Interviewer: How does a nanobody grip a helical surface where greasy side chains sit among charged ones? The target is the FAD assembly factor SdhE from Paracoccaceae.

Its sequence: MDSVFATGVAAAAPEASDRLKRLRLRCWRRGTREMDLILGPYADGPLGELDPDALDEFERLIEAEDQDLYRWVSAQAAPPPDLAPAVLRIRAHLGVG

The starting nanobody: EVQLVESGGGLVQTGGSLRLSCTASGSIFSLPVMGWYRQVPGTQYELVAGITRKGTTNYEDSVKGRFTISRDNAKNTLYLQMNSLKPEDTGMYYCAGLLSSTLELSWGQGTQVTVSS

Computed backbone of the complex, before any changes:
């Protein structure tokens, strides 16, 4: 469990909080084939190292419908500007520009 | 483009084992993530196991401890070792890989696994 100012920002262990556990489940079990394999690995790795603001940003991102999220991550459409940093982090993890 | 071909399916008794293989026409290292999906006719596809380029794995709860996903770089092959098989594991098993250039899935043709009671 993390507080607003918890120590271990960026270095928090993957099992550190119920929030991260829920996000990992949401990412691996989206039900959309591509999105499971796009978000799941991200949630198992970089997600646990995000600072609180970036984690909040990511959580807002994955509230989007999978069709929109996929178009943004695959660069078929521009993401909302306030979510663009989160999309770029996912793309960087996948090695796609 | 990467083409994926599955093999190793078959008929096996409850409690038995099978090893599925997925051979790629190109290097599987070019795929940031791969997985095995399964489908019982009339149902949606289910991600059984996934593996990243770095080797991090994820398993569906009902197969944890029984199935192991792995890859062999020298053979350019992805594997699914399936132990302690149950009738509910019956289905068509597909190898899939996420293409880094398009973020589309490349799918194999599937290999049938049938577990008799």
């Amino acid at each position: 469990m993390d507080s607003v100012f918890a120590t271990g920002v960026a270095a928090a262990a993957p099992e550190a909080s119920d929030r991260l556990k829920r996000l990992r489940l949401r990412c691996w079990r989206r039900g959309t084939r591509e999105m499971d394999l796009i978000l799941g690995p991200y949630a198992d790795g970089p997600l646990g190292e995000l600072d609180p603001d970036a984690l909040d940003e990511f959580e807002r991102l994955i509230e989007a419908e999978d069709q929109d999220l996929y178009r943004w991550v695959s660069a078929q459409a521009a993401p909302p500007p306030d979510l663009a940093p989160a999309v770029l982090r996912i793309r960087a993890h996948l090695g796609v520009g | 483009e990467v083409q994926l071909v599955e093999s190793g399916g078959g008929l096996v008794q409850t409690g038995g084992s099978l090893r599925l293989s997925c051979t790629a026409s190109g290097s599987i290292f070019s795929l940031p993530v791969m997985g095995w999906y399964r489908q019982v006719p009339g149902t949606q596809y289910e991600l059984v196991a996934g593996i990243t380029r770095k080797g991090t794995t994820n398993y569906e709860d009902s197969v944890k401890g029984r199935f192991t996903i792995s890859r062999d770089n020298a053979k350019n092959t992805l594997y699914l070792q399936m132990n302690s098989l149950k009738p509910e594991d019956t289905g068509m098993y597909y190898c899939a890989g996420l293409l880094s250039s398009t973020l589309e899935l490349s799918w194999g043709q599937g290999t049938q696994v049938t577990v008799s009671s």

Designer: It has to cover the nonpolar patches without burying charges that lack a partner. Numbering each chain sequentially, the binder's Val33, Tyr37 and Leu47 start out against the target's Leu37. In CDR3, Leu98 meets target Ile38, Leu103 lies by target Tyr70 and Val73, and Leu105 rests on target Arg33 and Glu34. All structures and binding effects here are computed predictions, so they may be mistaken.

Interviewer: What does K54A do?

Designer: Predicted affinity is essentially unchanged. Neither lysine nor alanine at this CDR2 position keeps a steady contact with the target, so there seems little to lose. The starting design remains the current lead.

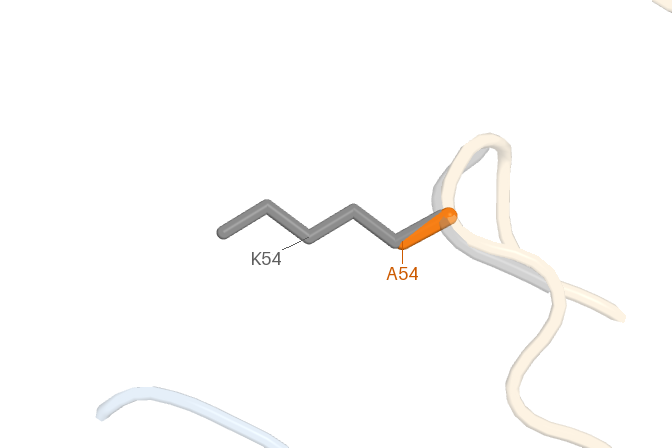
K54A has no target residue near enough to draw; close-ups show the old side chain in gray, the new in orange and target residues in blue. Here and below, any dashes link polar atoms that lie close in one sampled model; the discussion ignores those that don't recur across predictions.

Interviewer: And P32G+L98F+L105F?

Designer: That is a predicted loss, and it is dropped. Before, the binder's Pro32 grazes target Leu94 while the two leucines cover target Ile38, Arg33 and Glu34. Afterwards, no reliable binding arrangement emerges. Glycine may loosen CDR1, or the rings may crowd the interface, but the mutations cannot be judged separately.

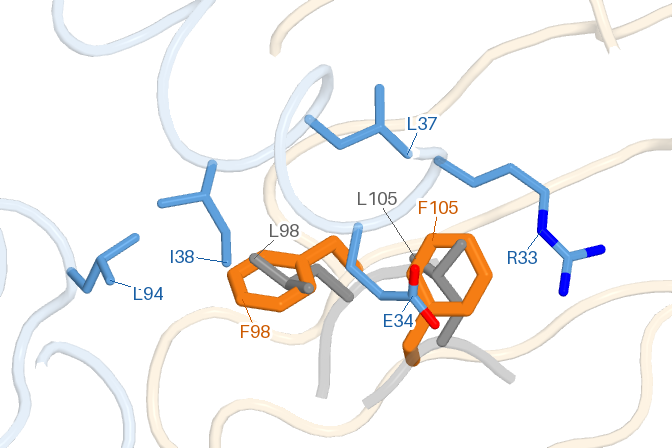
L105F and L98F are shown with target Arg33, Glu34, Leu37, Ile38 and Leu94.

Interviewer: What about N58A, in CDR2?

Designer: Predicted affinity rises sharply, and this becomes the current lead. Asparagine rests only on target Trp28, whereas alanine also reaches Gly40, Pro41 and Asp44. A methyl group probably lets the binder settle closer, with no polar amide to bury.

The neighbours adjust too. Binder Leu47, Thr56 and Leu98 pick up target Asp36, Pro41 and Leu37, respectively. Binder Val33 leaves target Pro41, Leu103 leaves target Ile38, and Leu47 gives up its backbone hydrogen bond to target Arg29.

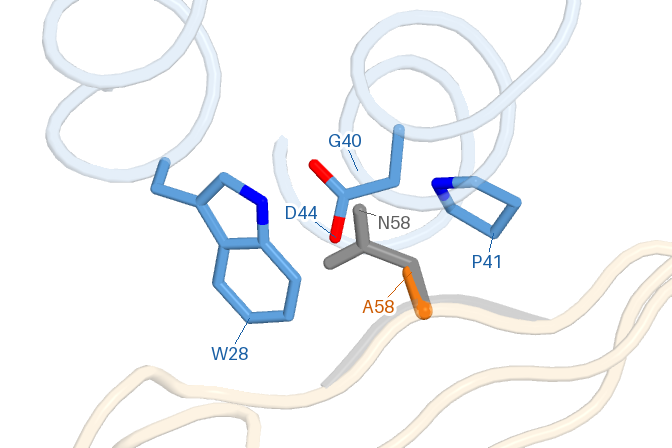
N58A is shown with target Trp28, Gly40, Pro41 and Asp44.

Interviewer: How does G35N fare on that background?

Designer: It brings a large predicted loss, so glycine stays. The binder's Gly35, in CDR1, just brushes target Leu37, and with asparagine the complex cannot be placed with confidence. The missing side chain may be what leaves room for that leucine.

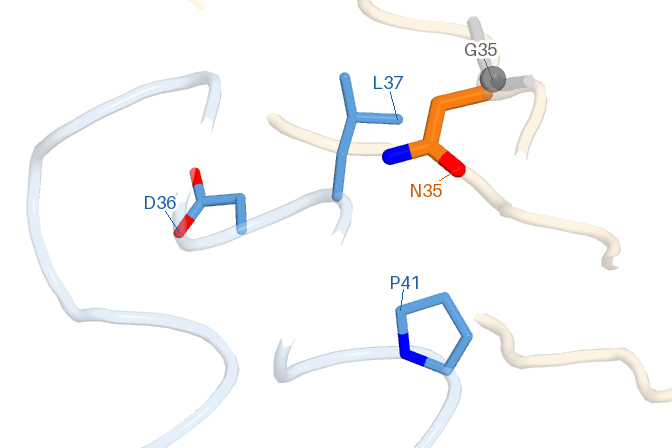
G35N is shown with target Asp36, Leu37 and Pro41.

Interviewer: What happens with P32F?

Designer: Predicted affinity falls steeply, and the mutation is rejected. Proline lightly touches target Leu94 and Val96, but phenylalanine finds no lasting contact and the binder shifts. Its Tyr37 and Leu47 come off target Leu37, and Tyr45 comes off target Arg33. New contacts, including a hydrogen bond from binder Tyr37 to target Asp36, apparently cannot compensate.

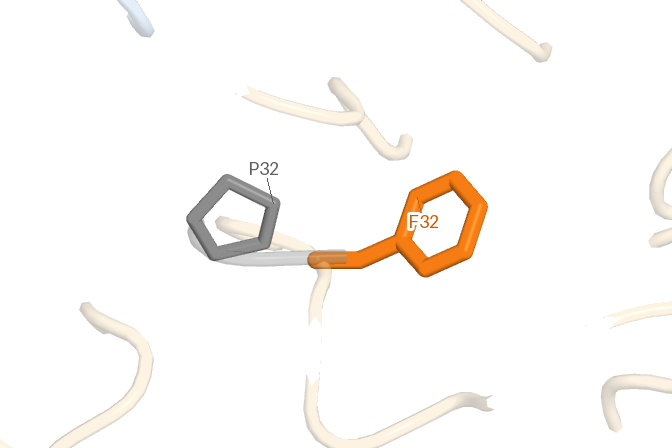
P32F is shown with no target residue close enough to draw.

Interviewer: And G50P?

Designer: A predicted loss, so the current lead stands. In CDR2, glycine skims target Leu37 and Pro41, while proline presses against Trp28 and Pro41. However, binder Tyr37 loses target Leu37 and Ala58 loses target Pro41. The ring may win its own contacts by holding its neighbours away from theirs.

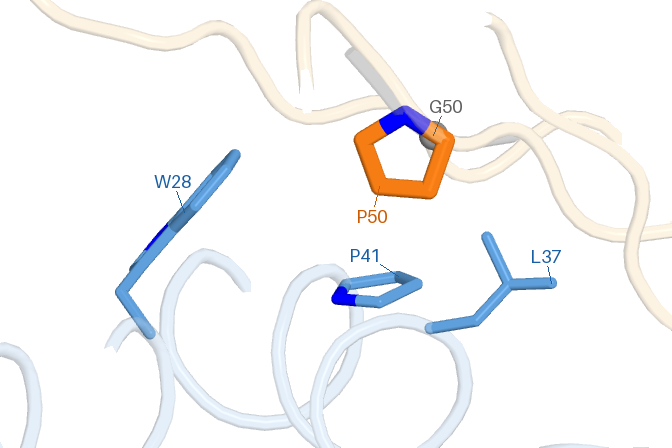
G50P is shown with target Trp28, Leu37 and Pro41.

Interviewer: Does K54A behave differently now that the binder carries Ala58?

Designer: No, predicted affinity again holds level. Neither side chain engages the target consistently, and the current lead keeps its lysine.

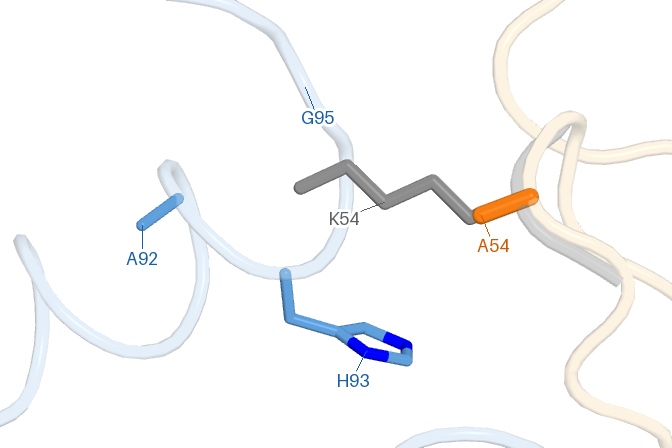
K54A is shown with target Ala92, His93 and Gly95.

Interviewer: What does E104D do in CDR3?

Designer: It makes no appreciable difference to predicted affinity and is not kept. Aspartate preserves glutamate's backbone hydrogen bond to target Tyr70 and adds another hydrogen bond to the same residue. That addition may be worth little because it replaces bonds to water.

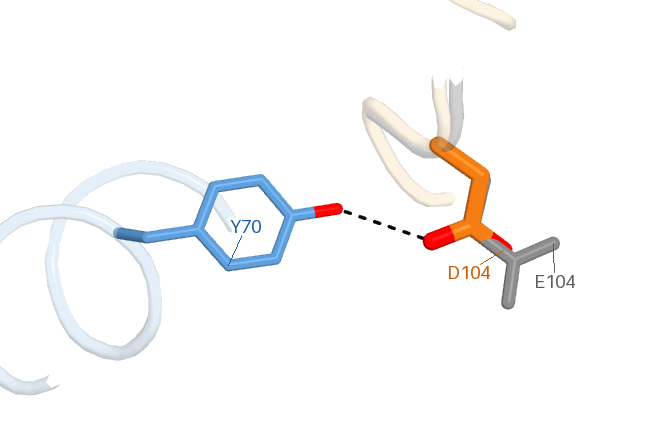
E104D is shown with target Tyr70.

Interviewer: How about A58V+A96L+L105F?

Designer: The predicted loss is large, and none of them is retained. In the current lead, Ala58 nestles against target Trp28, Gly40, Pro41 and Asp44, Ala96 grazes target Leu37, and Leu105 lies on target Arg33 and Glu34. The variant has no trustworthy pose. Every mutation adds bulk, so crowding is plausible, though the source is unresolved.

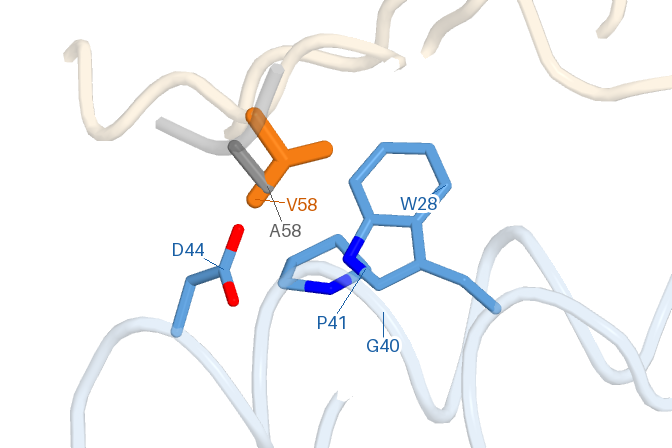
A58V is shown with target Trp28, Gly40, Pro41 and Asp44.

Interviewer: And E104Y?

Designer: Predicted affinity stays about where it is, as does the current lead. Tyrosine loses the backbone hydrogen bond and only brushes target Tyr70. Elsewhere, binder Arg53 bonds to the backbone of target Gly95, while binder Tyr59 and Asp61 form a backbone hydrogen bond and a salt bridge with target Arg24. With aspartate also tolerated, position 104 appears undemanding.

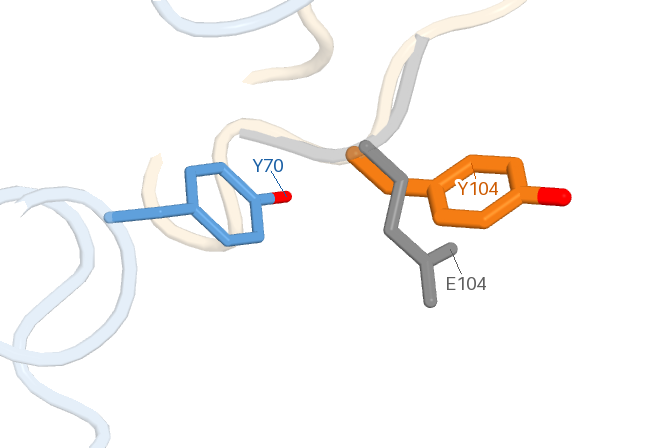
E104Y is shown with target Tyr70.

Interviewer: What comes of P32Y?

Designer: Predicted affinity falls a long way, so proline stays. Its light contact with target Leu94 and Val96 gives way to a complex with no dependable arrangement. As with phenylalanine, the ring may be too big, or CDR1 may need proline's backbone constraint.

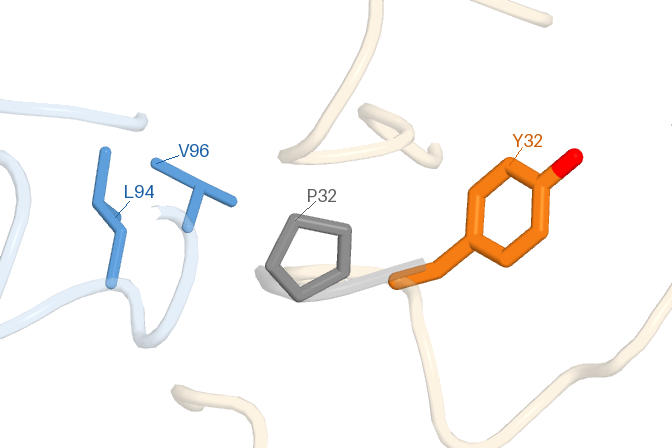
P32Y, laid onto the earlier design's pose, is shown with target Leu94 and Val96.

Interviewer: And G35Y?

Designer: This gives a large predicted loss and is discarded. Where glycine sits lightly against target Leu37, tyrosine leaves the binder's placement uncertain. A modest amide and a big aromatic ring have the same effect, which suggests a lack of space.

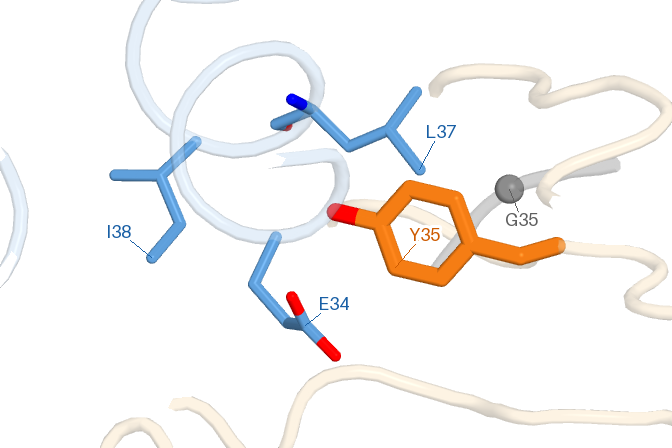
G35Y is shown with target Glu34, Leu37 and Ile38.

Interviewer: What about P32L?

Designer: The result is a heavy predicted loss, leaving the current lead in place. Leucine does not hold proline's contacts with target Leu94 and Val96, and the binder moves. Its Tyr37, Tyr45 and Leu47 lose target Leu37, Arg33 and Asp36, respectively, although Val33 and Leu103 regain target Pro41 and Ile38. So the trouble extends beyond aromatic rings, and proline's compactness or rigidity probably matters.

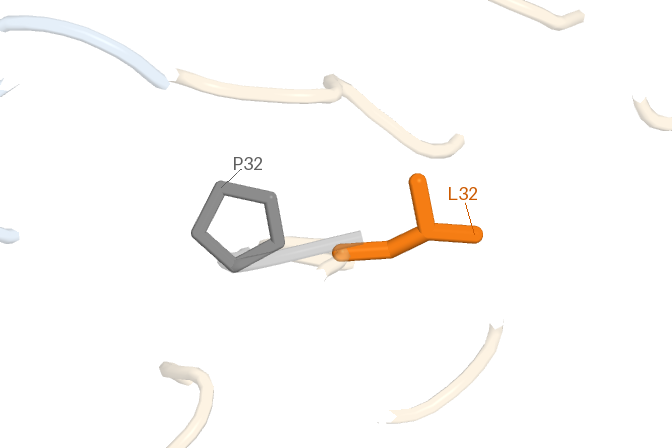
P32L is shown with no target residue within drawing range.

Interviewer: How does L98D turn out?

Designer: Predicted affinity falls, and leucine is retained. It covers target Leu37 and Ile38, whereas aspartate turns to target Tyr70 and hydrogen bonds with it. Binder Leu99 moves onto target Ile38 and Tyr70, but binder Tyr37, Leu103 and Leu105 lose target Leu37, Val73 and Arg33, respectively. A carboxylate seems a poor substitute beside this greasy patch.

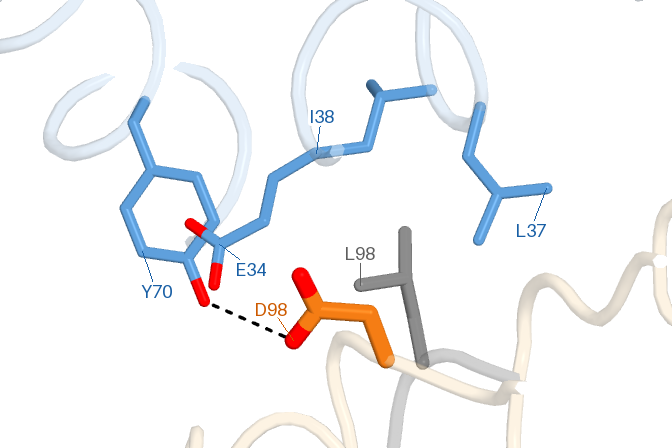
L98D is shown with target Glu34, Leu37, Ile38 and Tyr70.

Interviewer: And L103F?

Designer: It yields a predicted gain and joins N58A in the current lead. Phenylalanine keeps leucine's backbone hydrogen bond to target Tyr70 and its contacts with Val73, Ser74 and Leu94. It also lies against Ile38, Tyr70 and Val96, so the broad ring probably fills this mostly nonpolar hollow more completely.

Nearby, binder Pro32 settles onto target Leu94, and Arg53 hydrogen bonds to the backbone of target Leu94 and Gly95. Binder Tyr37 and Leu98 both lose target Leu37, so that contact is not indispensable for either.

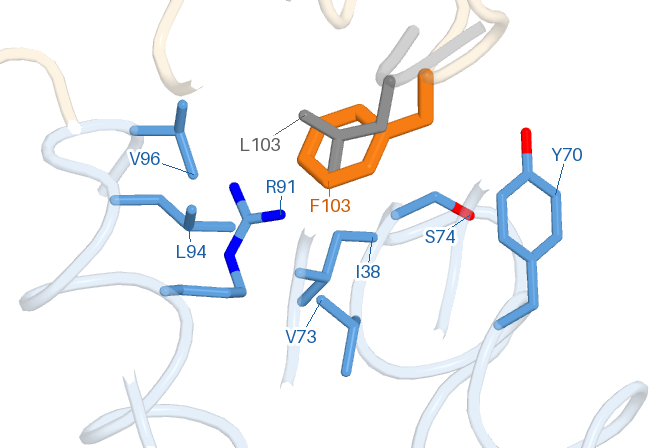
L103F is shown with target Ile38, Tyr70, Val73, Ser74, Arg91, Leu94 and Val96.

Interviewer: What does T56S+Y59K+F103S do?

Designer: Predicted affinity falls substantially, and the set is rejected. Ser103 touches only target Tyr70, without the backbone hydrogen bond. Ser56 merely grazes target His93, where threonine rests on both Pro41 and His93. Lys59, like the tyrosine, makes only glancing contacts. Binder Arg53 loses its bond to target Leu94, while Glu60 gains a salt bridge to target Arg29. Emptying the hollow around position 103 is a likely cause, but this design does not isolate it.

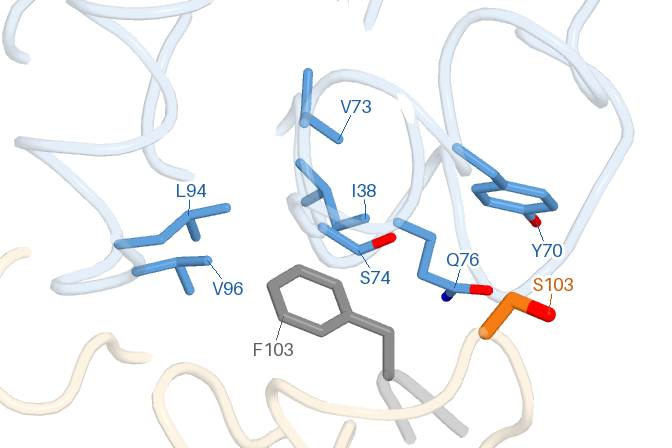
F103S is shown with target Ile38, Tyr70, Val73, Ser74, Gln76, Leu94 and Val96.

Interviewer: And K54A+T57K+Y59T?

Designer: Together they give a predicted gain and enter the current lead. Binder Tyr59 only skims target Trp28 and Asp44, whereas Thr59 makes a backbone hydrogen bond to Asp44. Lys57 brushes that aspartate too, without a salt bridge, and lacks threonine's faint contact with target Pro41. Ala54 gives up a hydrogen bond that Lys54 makes, in the preceding lead, to the backbone of target Ala92. The new bond to Asp44 may help, but no single mutation can take the credit.

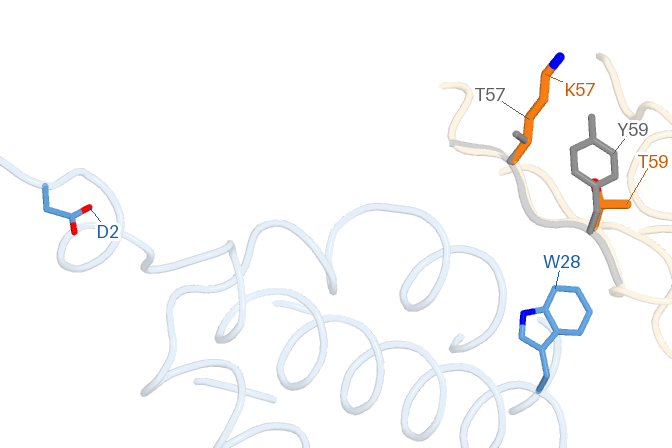
Y59T and T57K are shown with target Asp2 and Trp28.

Interviewer: Which design is best overall?

Designer: The one carrying K54A+T57K+N58A+Y59T+L103F. It shows a large predicted gain over the start, and its interface is modelled with confidence.

Its sequence: EVQLVESGGGLVQTGGSLRLSCTASGSIFSLPVMGWYRQVPGTQYELVAGITRAGTKATEDSVKGRFTISRDNAKNTLYLQMNSLKPEDTGMYYCAGLLSSTFELSWGQGTQVTVSS

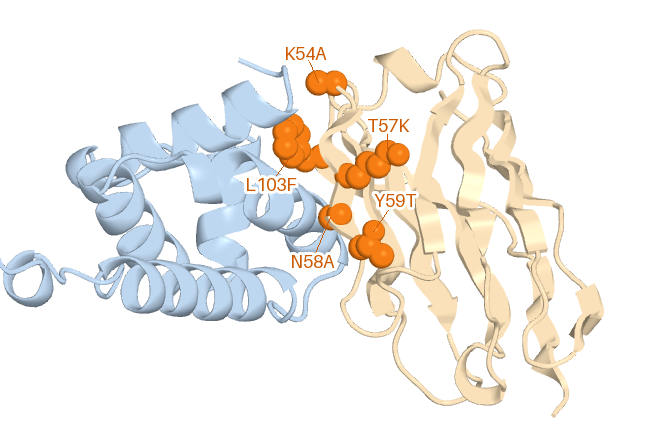
The final complex is shown with the target in pale blue, the binder in pale orange and the side chains that differ from the start as orange spheres.

Interviewer: So what does this target want from a binder?

Designer: The predictions favor a small side chain at binder position 58, where alanine fits against target Trp28, Gly40, Pro41 and Asp44. They favor a large hydrophobic one at 103, where phenylalanine spans target Ile38, Tyr70, Val73, Leu94 and Val96. Position 98 is better left as leucine, against target Ile38.

Around these, binder Val33 and Leu47 cover target Leu37, and Thr52 and Thr56 meet target Pro41 and His93. Binder Tyr37, Tyr45, Leu105 and Trp107 gather around target Arg33. Hydrogen bonds run from binder Arg53 to the target backbone at Leu94 and Gly95, and from the backbone of binder Thr59 to target Asp44. Binder positions 54 and 104 tolerate the substitutions tried.

The predictions argue for keeping the binder's Pro32, Gly35 and Gly50, and for avoiding added bulk there or an acid at 98. Extra hydrogen bonds and salt bridges do not reliably raise predicted affinity, especially when they come at the expense of close nonpolar packing.